Substitutions in a minibinder against a Thomasclavelia DUF1307 protein

The target is a DUF1307 domain-containing protein from Thomasclavelia.

Target sequence: MKKIFIVMMIAGILTGCSDSSTKSITVCKGSFDYGDIENTYEAKGDKVIRIVNVTINDYRDTDYDDETLVSTLESQLNVYKEIDGLEIKLTAKDQIVRQEFIIDIENGDLKKLNEVGLIDLNGDGTVSFEKLTKNAKENKLTCKEK

Starting minibinder sequence: GFEKVAKMNYGAMRALLAFKKAKKVGITSITEDDLKELNKKFEDLLLKNDEEGFVDFLKKVAKKAGKLFQDILDKYT

Predicted complex (target, then binder):
């Protein structure tokens, strides 16, 4: 047990560190007063390469039709439309609005994405998977690797 | 992160819809220019990612929206 236990711990650490070229997919979900959130993180080791954020809001307490809900939200999100590496999709059905932010970390304007709060850059210019999932859990999201 | 952006977008959306409702039901003191100014302020705060400033502004708007909401209730009850 003593020598085998130490070797197994070292092998486990080395195995985790050596797998940085393999793409991983993690989904973090939560339900809040301000919406249902589902973040999908694609990473190679600790480097996040793509983020998909889905937010779902229920407006059935309002009198507005789907077109008005989408156009109002679209006008609000206009500030994000000029950011390289960000794609936004909006849909509504039965007064339920679905907003999707698709963020290409590898080819995006990381400085601008960071400035508007859509990513958190490290000092080395990367987005850390470990830090991102830790922050998600601290914000009451439940994360599951696929 | 995204939770802050989602919260700010939701707050702005609810505020804008409340003012649109108040205008639609005949509170004539709210103009189209008022709605444009409100939307512009939310846009500026979102772009700056200034959550503290956004929350402070949203509280002011919610106080006004609460007053507008009460006026709507009085008119239709």
């Amino acid at each position: 047990m003593k020598k085998i236990f130490i070797v197994m711990m070292i092998a486990g650490i080395l195995t985790g560190c050596s797998d940085s070229s393999t793409k991983s997919i993690t989904v973090c979900k939560g339900s809040f007063d301000y919406g249902d959130i589902e973040n999908t993180y694609e990473a190679k080791g600790d480097k996040v390469i793509r983020i998909v954020n889905v937010t779902i809001n229920d407006y059935r307490d309002t009198d507005y039709d789907d077109e008005t809900l989408v156009s109002t939200l679209e006008s609000q999100l206009n500030v994000y439309k000029e950011i390289d590496g960000l794609e936004i999709k909006l849909t509504a059905k039965d007064q339920i609005v679905r907003q999707e932010f698709i963020i290409d970390i590898e080819n995006g304007d990381l400085k601008k994405l960071n400035e508007v709060g859509l990513i958190d850059l490290n000092g080395d210019g990367t987005v850390s998977f470990e830090k991102l999932t830790k922050n998600a859990k601290e914000n009451k999201l439940t994360c599951k690797e696929k | 992160g995204f939770e802050k952006v989602a919260k700010m977008n939701y707050g702005a959306m609810r505020a804008l819809l409340a003012f649109k409702k108040a205008k639609k039901v005949g509170i004539t003191s709210i103009t189209e220019d008022d709605l444009k100014e409100l939307n512009k302020k939310f846009e500026d705060l979102l772009l700056k990612n200034d959550e503290e400033g956004f929350v402070d502004f949203l509280k002011k708007v919610a106080k006004k929206a609460g007053k507008l909401f009460q006026d709507i209730l009085d008119k239709y009850t």

All structures and binding effects described here are computed rather than measured.

When introduced into the starting design, the initial parent, A6F and K20L are predicted to impair binding severely. In the parent, binder Ala6 rests against target Tyr34, and binder Lys20 against target Tyr64 and Thr72. The variant cannot be placed reliably on the target, so contacts cannot show which substitution is responsible.

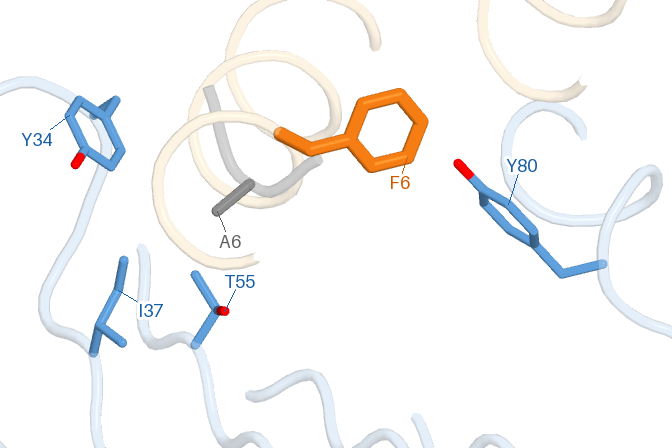
A6F overlaid on the parent's pose, with the old side chain gray, the new one orange, and target Tyr34, Ile37, Thr55 and Tyr80 blue. Here and below, any dashes link polar atoms that lie close in one sampled model; some don't hold up in repeat predictions, and the text doesn't count them.

In the A12L variant, the modelled interaction with the target is preserved. Leucine lies against target Gln76 just as alanine does, so the added bulk finds no new partner. The substitution is not carried forward.

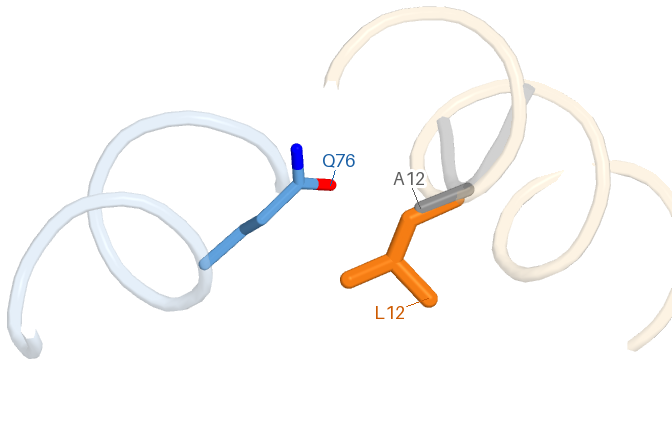
A12L beside target Gln76.

The binder with K21E is a stronger predicted hit than the parent. Binder Lys21 forms a salt bridge with target Asp63 and a backbone hydrogen bond with target Tyr64. Glutamate gives up the bridge but keeps the backbone bond and adds another hydrogen bond to Tyr64. Binder Asn9 and Met13 also gain backbone hydrogen bonds with target Gln76, and these gains may together outweigh the lost charge pair. This variant becomes the parent.

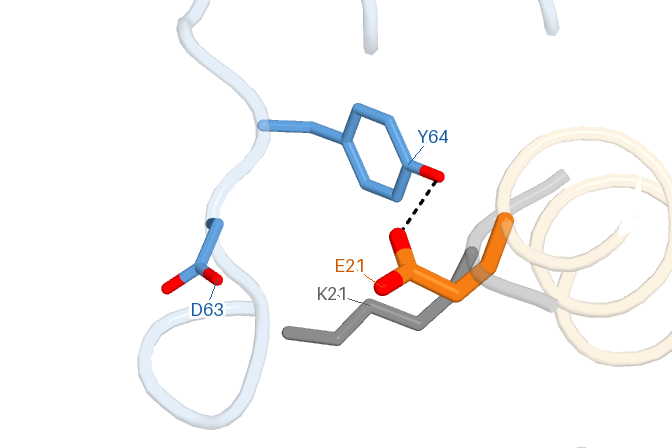
K21E with target Asp63 and Tyr64.

When introduced into this new parent, L16S and E21K are predicted to impair binding. Binder Leu16 lies against target Thr72 and Gln76, whereas the smaller serine only hydrogen-bonds to Gln76. Restoring binder Lys21 removes the added bond to target Tyr64 without recovering the salt bridge. That reversal could account for the decline, leaving the effect of serine uncertain.

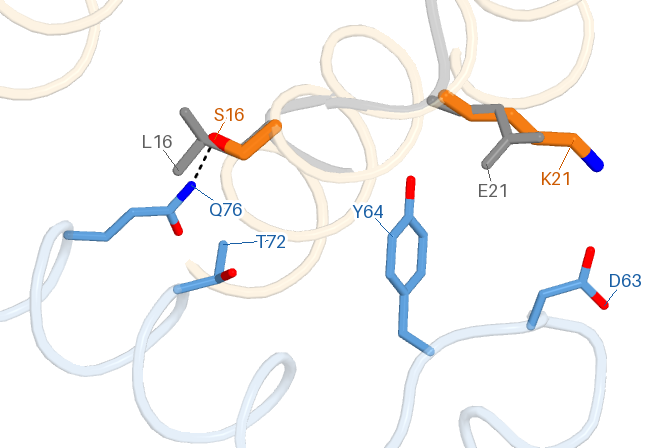
L16S and E21K with target Asp63, Tyr64, Thr72 and Gln76.

In the variant with N9K and Y76F, the computed interaction is greatly weakened. Binder position 9 trades its backbone hydrogen bond with target Gln76 for contact with target Leu73 and a hydrogen bond to Gln99. On helix 4, binder Tyr76 leans on target Thr62 and Tyr64, but phenylalanine makes no lasting contact. Either a charge near nonpolar surface or the loss of this support could be costly.

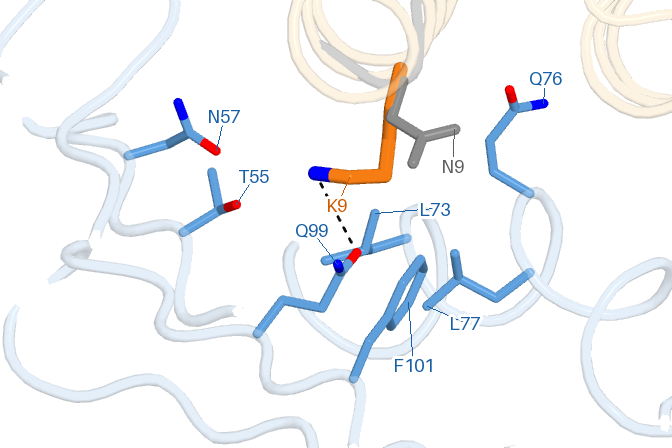
N9K among target residues including Leu73, Gln76 and Gln99.

The binder with K75Q is a weaker predicted hit than the parent. Binder Lys75, on helix 4, only grazes target Asp61, and glutamine has no consistent partner. Removing a positive charge near that acidic residue may reduce longer-range attraction, although so marginal a contact explains little.

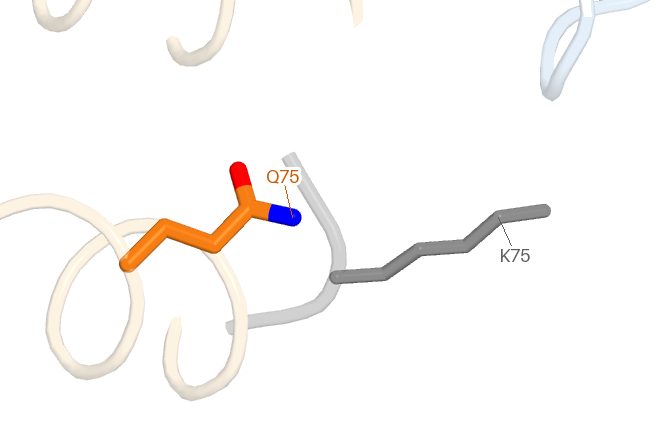
K75Q with the parent overlaid on the variant's pose and no target residue near enough to draw.

Introduced together, A6Y and F42Y are predicted to impair binding severely. Binder Ala6 touches only target Tyr34, while tyrosine also reaches Ile37 and Thr55 and hydrogen-bonds to Asn57. Either ring at binder position 42 meets target Gln76. Elsewhere, binder Val5 loses target Leu118, and binder Asn9 and Met13 lose their backbone bonds with Gln76. A large ring at position 6 may displace helix 1, which would also fit the A6F variant, but neither substitution is tested alone.

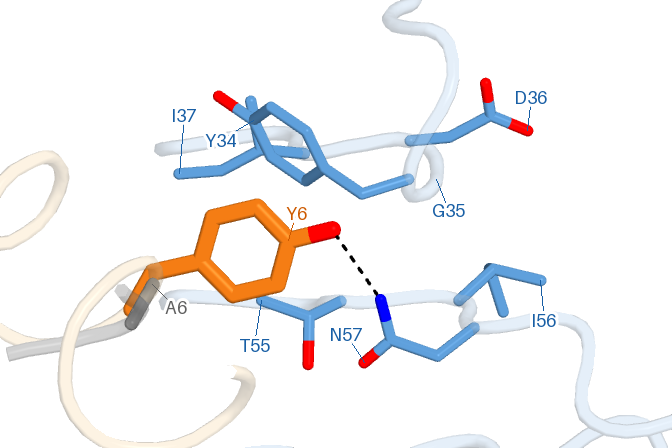
A6Y among target residues including Tyr34, Ile37, Thr55 and Asn57.

In the G1M variant, the modelled interaction is weakened. The binder's terminal glycine brushes target Gly117 and Asp120, whereas methionine settles against target Leu118, Ile119, Asp120 and Leu132. Binder Val5 meanwhile loses Gly117 and Leu118, suggesting that the new side chain competes with a neighbour for the same patch.

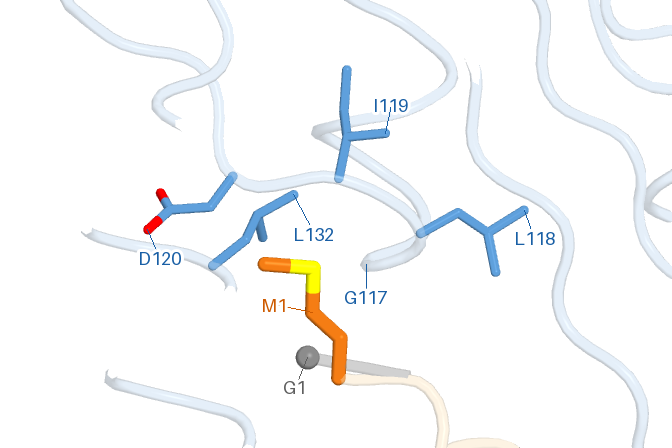
G1M with target Gly117, Leu118, Ile119, Asp120 and Leu132.

The binder with M13Y is expected to bind more weakly than the parent. Binder Met13 fits among target Tyr59, Leu69, Thr72 and Leu73. Of these, tyrosine keeps only Leu73, and it turns to hydrogen-bond with target Gln99. Binder Leu16 and Lys20 also lose target Thr72. Flexible methionine probably follows this largely nonpolar surface better than a rigid ring.

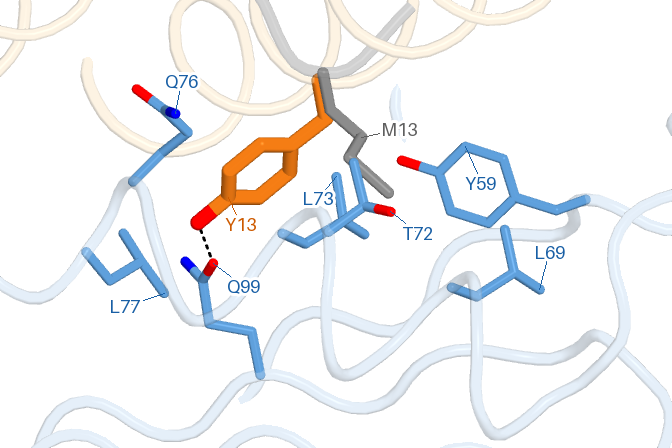
M13Y among target residues including Tyr59, Leu69, Thr72, Leu73 and Gln99.

When introduced into the parent, R14Y and K75H greatly impair predicted binding. Binder Arg14 lies along target Tyr59 and forms a salt bridge with target Asp61, which is also near binder Lys75. Both substitutions withdraw positive charge from this area, a plausible cause, but the variant has no dependable pose in which to check it.

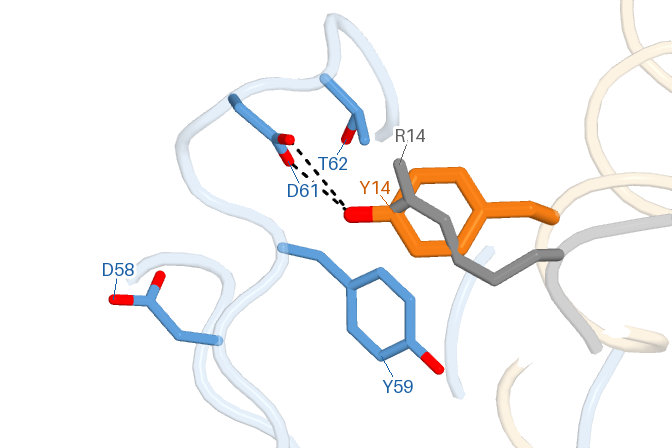
R14Y with target Asp58, Tyr59, Asp61 and Thr62.

In the variant with K20L and F42A, the computed interaction is much weaker. In the parent, binder Lys20 meets target Tyr64 and Thr72, and binder Phe42 meets target Gln76. No reliable arrangement emerges for the variant. Both variants containing K20L behave this way, which casts suspicion on it without isolating its effect.

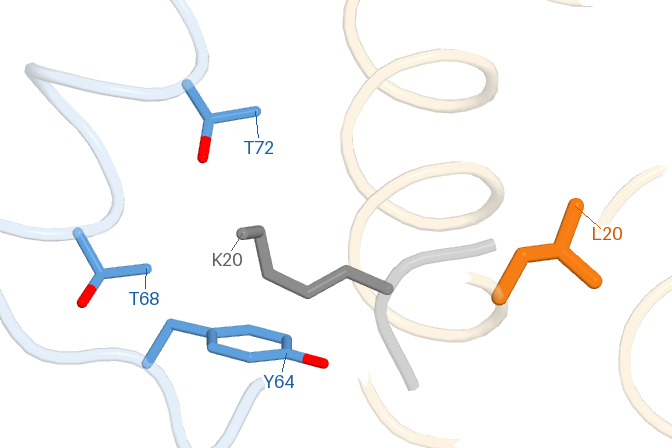
K20L overlaid on the parent's pose, with target Tyr64, Thr68 and Thr72.

The binder with L47F is a weaker predicted hit than the parent. On helix 2, binder Leu47 touches target Val79, and phenylalanine extends to Val116 as well. However, the adjacent binder Leu46 loses target Val79 and Tyr80, so the larger ring appears to gain its contact at the expense of existing packing.

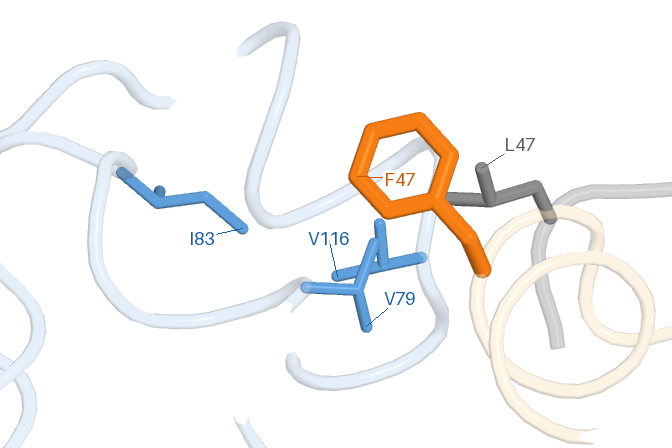
L47F with target Val79, Ile83 and Val116.

Introduced together, Y10T and A12I are predicted to impair binding sharply. The ring of binder Tyr10 spans target Tyr34, Asn57 and Tyr59. Threonine retains Tyr34 and hydrogen-bonds to Asn57 but no longer reaches Tyr59. Binder Ile12 makes fuller contact with target Gln76 than alanine does. Since leucine is tolerated at position 12 in the starting design, the missing aromatic ring is the likelier cause, though this remains an inference.

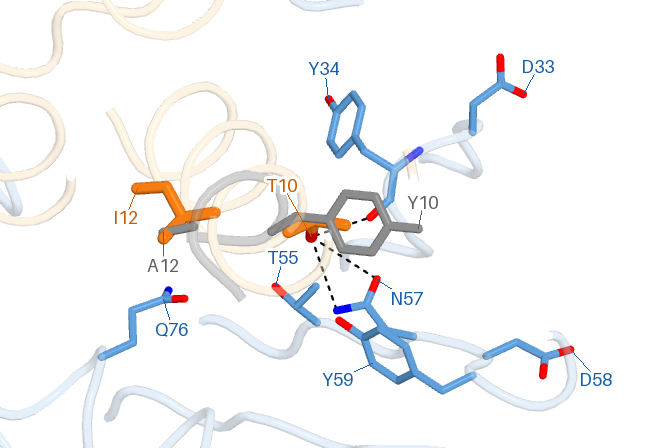
Y10T and A12I with target residues including Tyr34, Asn57, Tyr59 and Gln76.

In the variant with V5L and E21L, the modelled interaction is greatly weakened. Binder position 5 moves from target Gly117 and Leu118 to Tyr80 and Phe101. Binder Leu21 keeps the backbone bond with target Tyr64 but replaces glutamate's additional hydrogen bond with nonpolar contact. Both ends of helix 1 thus change, and their contributions cannot be separated.

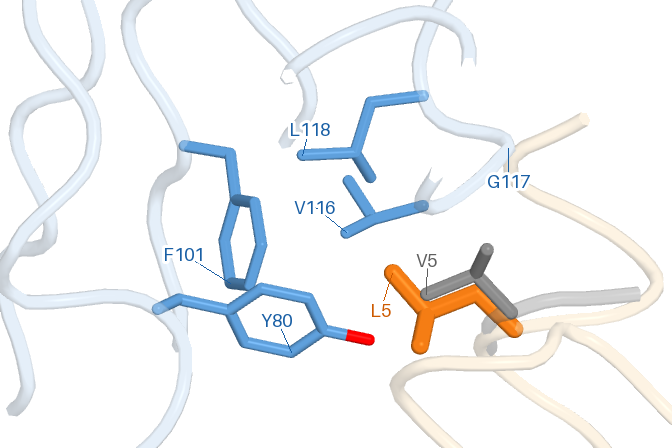
V5L with target Tyr80, Phe101, Val116, Gly117 and Leu118.

The binder with E3I is a weaker predicted hit than the parent. Isoleucine keeps glutamate's contact with target Asn139 and adds target Tyr34. Farther along helix 1, binder Asn9 and Met13 lose their backbone bonds with target Gln76, so the local gain may come with a less favorable seating of the helix.

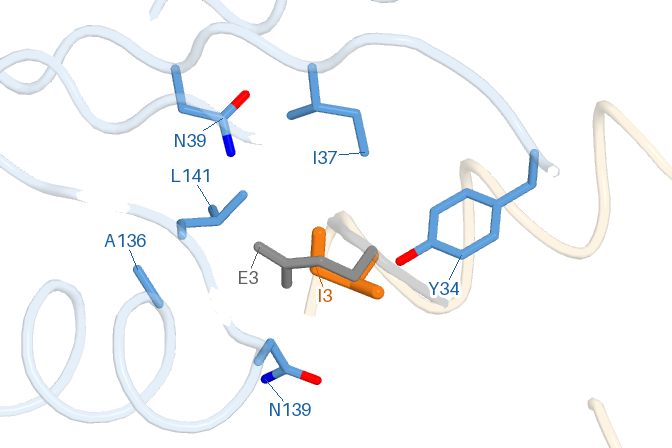
E3I among target residues including Tyr34, Asn39 and Asn139.

When introduced into the parent, N9L has essentially no effect on predicted binding. Asparagine's backbone hydrogen bond with target Gln76 gives way to leucine's contacts with target Leu77, Tyr80 and Phe101. Nonpolar packing seems to compensate for the lost polar interaction. The parent retains Asn9.

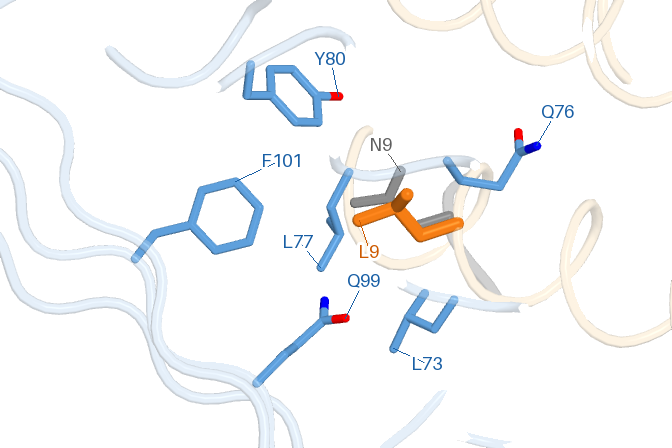
N9L among target residues including Gln76, Leu77, Tyr80 and Phe101.

In the E21Q variant, the computed interaction is greatly weakened. Glutamine resembles glutamate in shape but is uncharged, and it keeps only the backbone bond with target Tyr64. A carboxylate may be the better hydrogen-bond partner here, consistent with the lysine and leucine variants, although that bond alone hardly explains so large a drop.

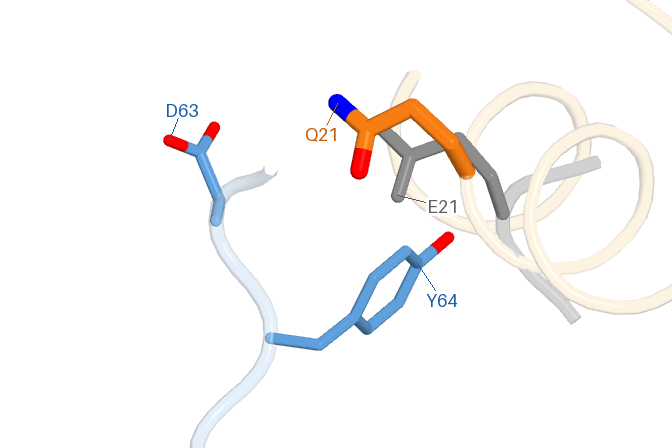
E21Q with target Asp63 and Tyr64.

The binder with A12Q is expected to bind more weakly than the parent. Glutamine presses against target Gln76, which alanine scarcely reaches, while binder Leu16 and Phe42 lose their contacts with it. The new polar side chain may disturb how its neighbours meet Gln76. Size alone is an unlikely explanation, given the neutral result for leucine.

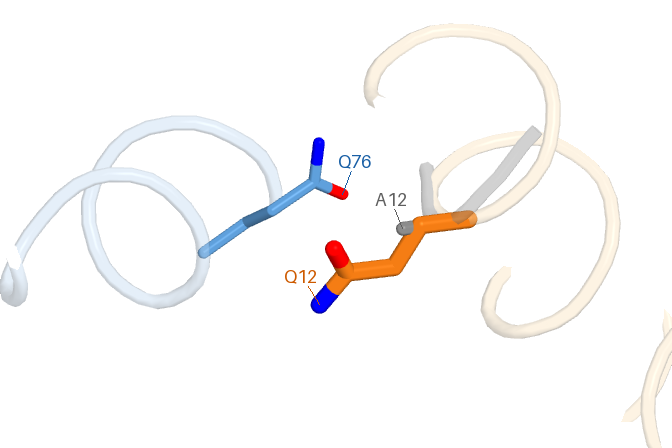
A12Q beside target Gln76.

When introduced into the parent, F2L and L45F are predicted to improve binding. Binder Phe2 contacts target Ile37, Asn53, Phe101 and Leu118, of which leucine keeps Asn53 and Leu118. Binder position 45, on helix 2, has no persistent target contact before or after. Binder Glu3 now reaches target Ile37 and binder Asn9 adds hydrogen bonds to target Gln76 and Tyr80, although binder Glu21 keeps only its backbone bond with target Tyr64. The smaller Leu2 may let helix 1 settle, or Phe45 may alter the binder's internal packing, so neither can take the credit alone. Both are carried forward.

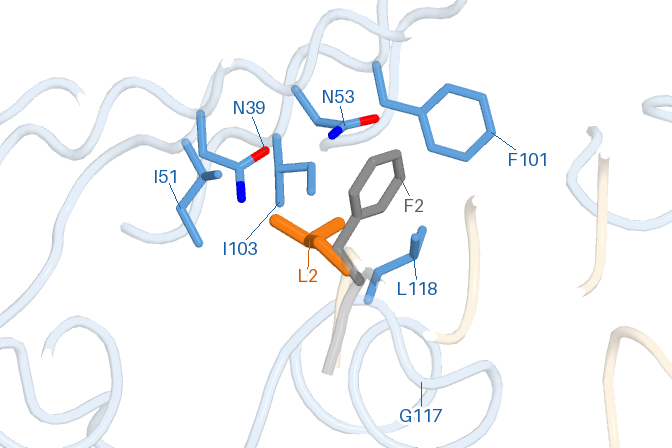
F2L among target residues including Asn53, Phe101 and Leu118.

The best design overall combines F2L, K21E and L45F, and its predicted binding is far better than that of the starting design, with a confidently modelled interface.

Final sequence: GLEKVAKMNYGAMRALLAFKEAKKVGITSITEDDLKELNKKFEDFLLKNDEEGFVDFLKKVAKKAGKLFQDILDKYT

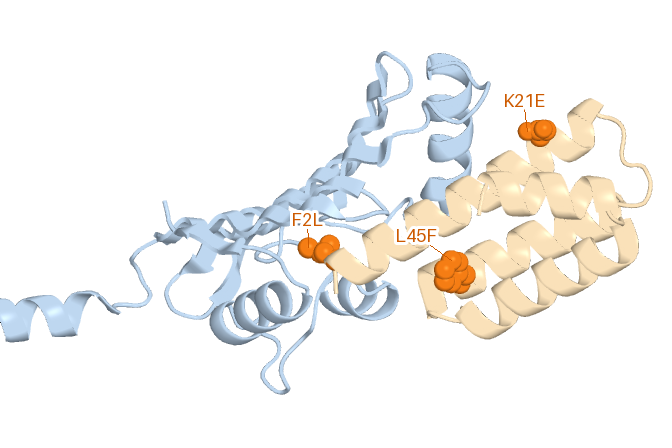
The final complex, with the target pale blue, the binder pale orange, and the F2L, K21E and L45F side chains as orange spheres.

The predictions favor a binder whose helix 1 carries most of the interface. At its centre they favor a flexible, nonpolar Met13 against target Tyr59, Leu69, Thr72 and Leu73. An aromatic Tyr10 across target Tyr34 and Tyr59, a positive Arg14 beside target Asp61, and Lys20 against target Tyr64 and Thr72 also appear worth keeping, though the evidence comes from paired substitutions. Binder Leu17 shares this surface but is untested. Glutamate is the preferred residue among those tried at binder position 21, beside target Tyr64, while position 9 accepts either hydrogen-bonding asparagine or nonpolar leucine. Support comes from binder Leu46 and Leu47 on target Val79, binder Tyr76 on target Thr62 and Tyr64, and binder Lys75 near target Asp61.

Near the binder's amino terminus, the predictions favor Gly1, Glu3 and modest side chains such as Val5 and Ala6, with Leu2 when accompanied by Phe45. They disfavor removing positive charge near target Asp61 and adding bulk that displaces neighbouring contacts. Larger residues at binder positions 1, 6 and 47 touch more of the target, yet those variants lose contacts elsewhere and are predicted to bind more weakly.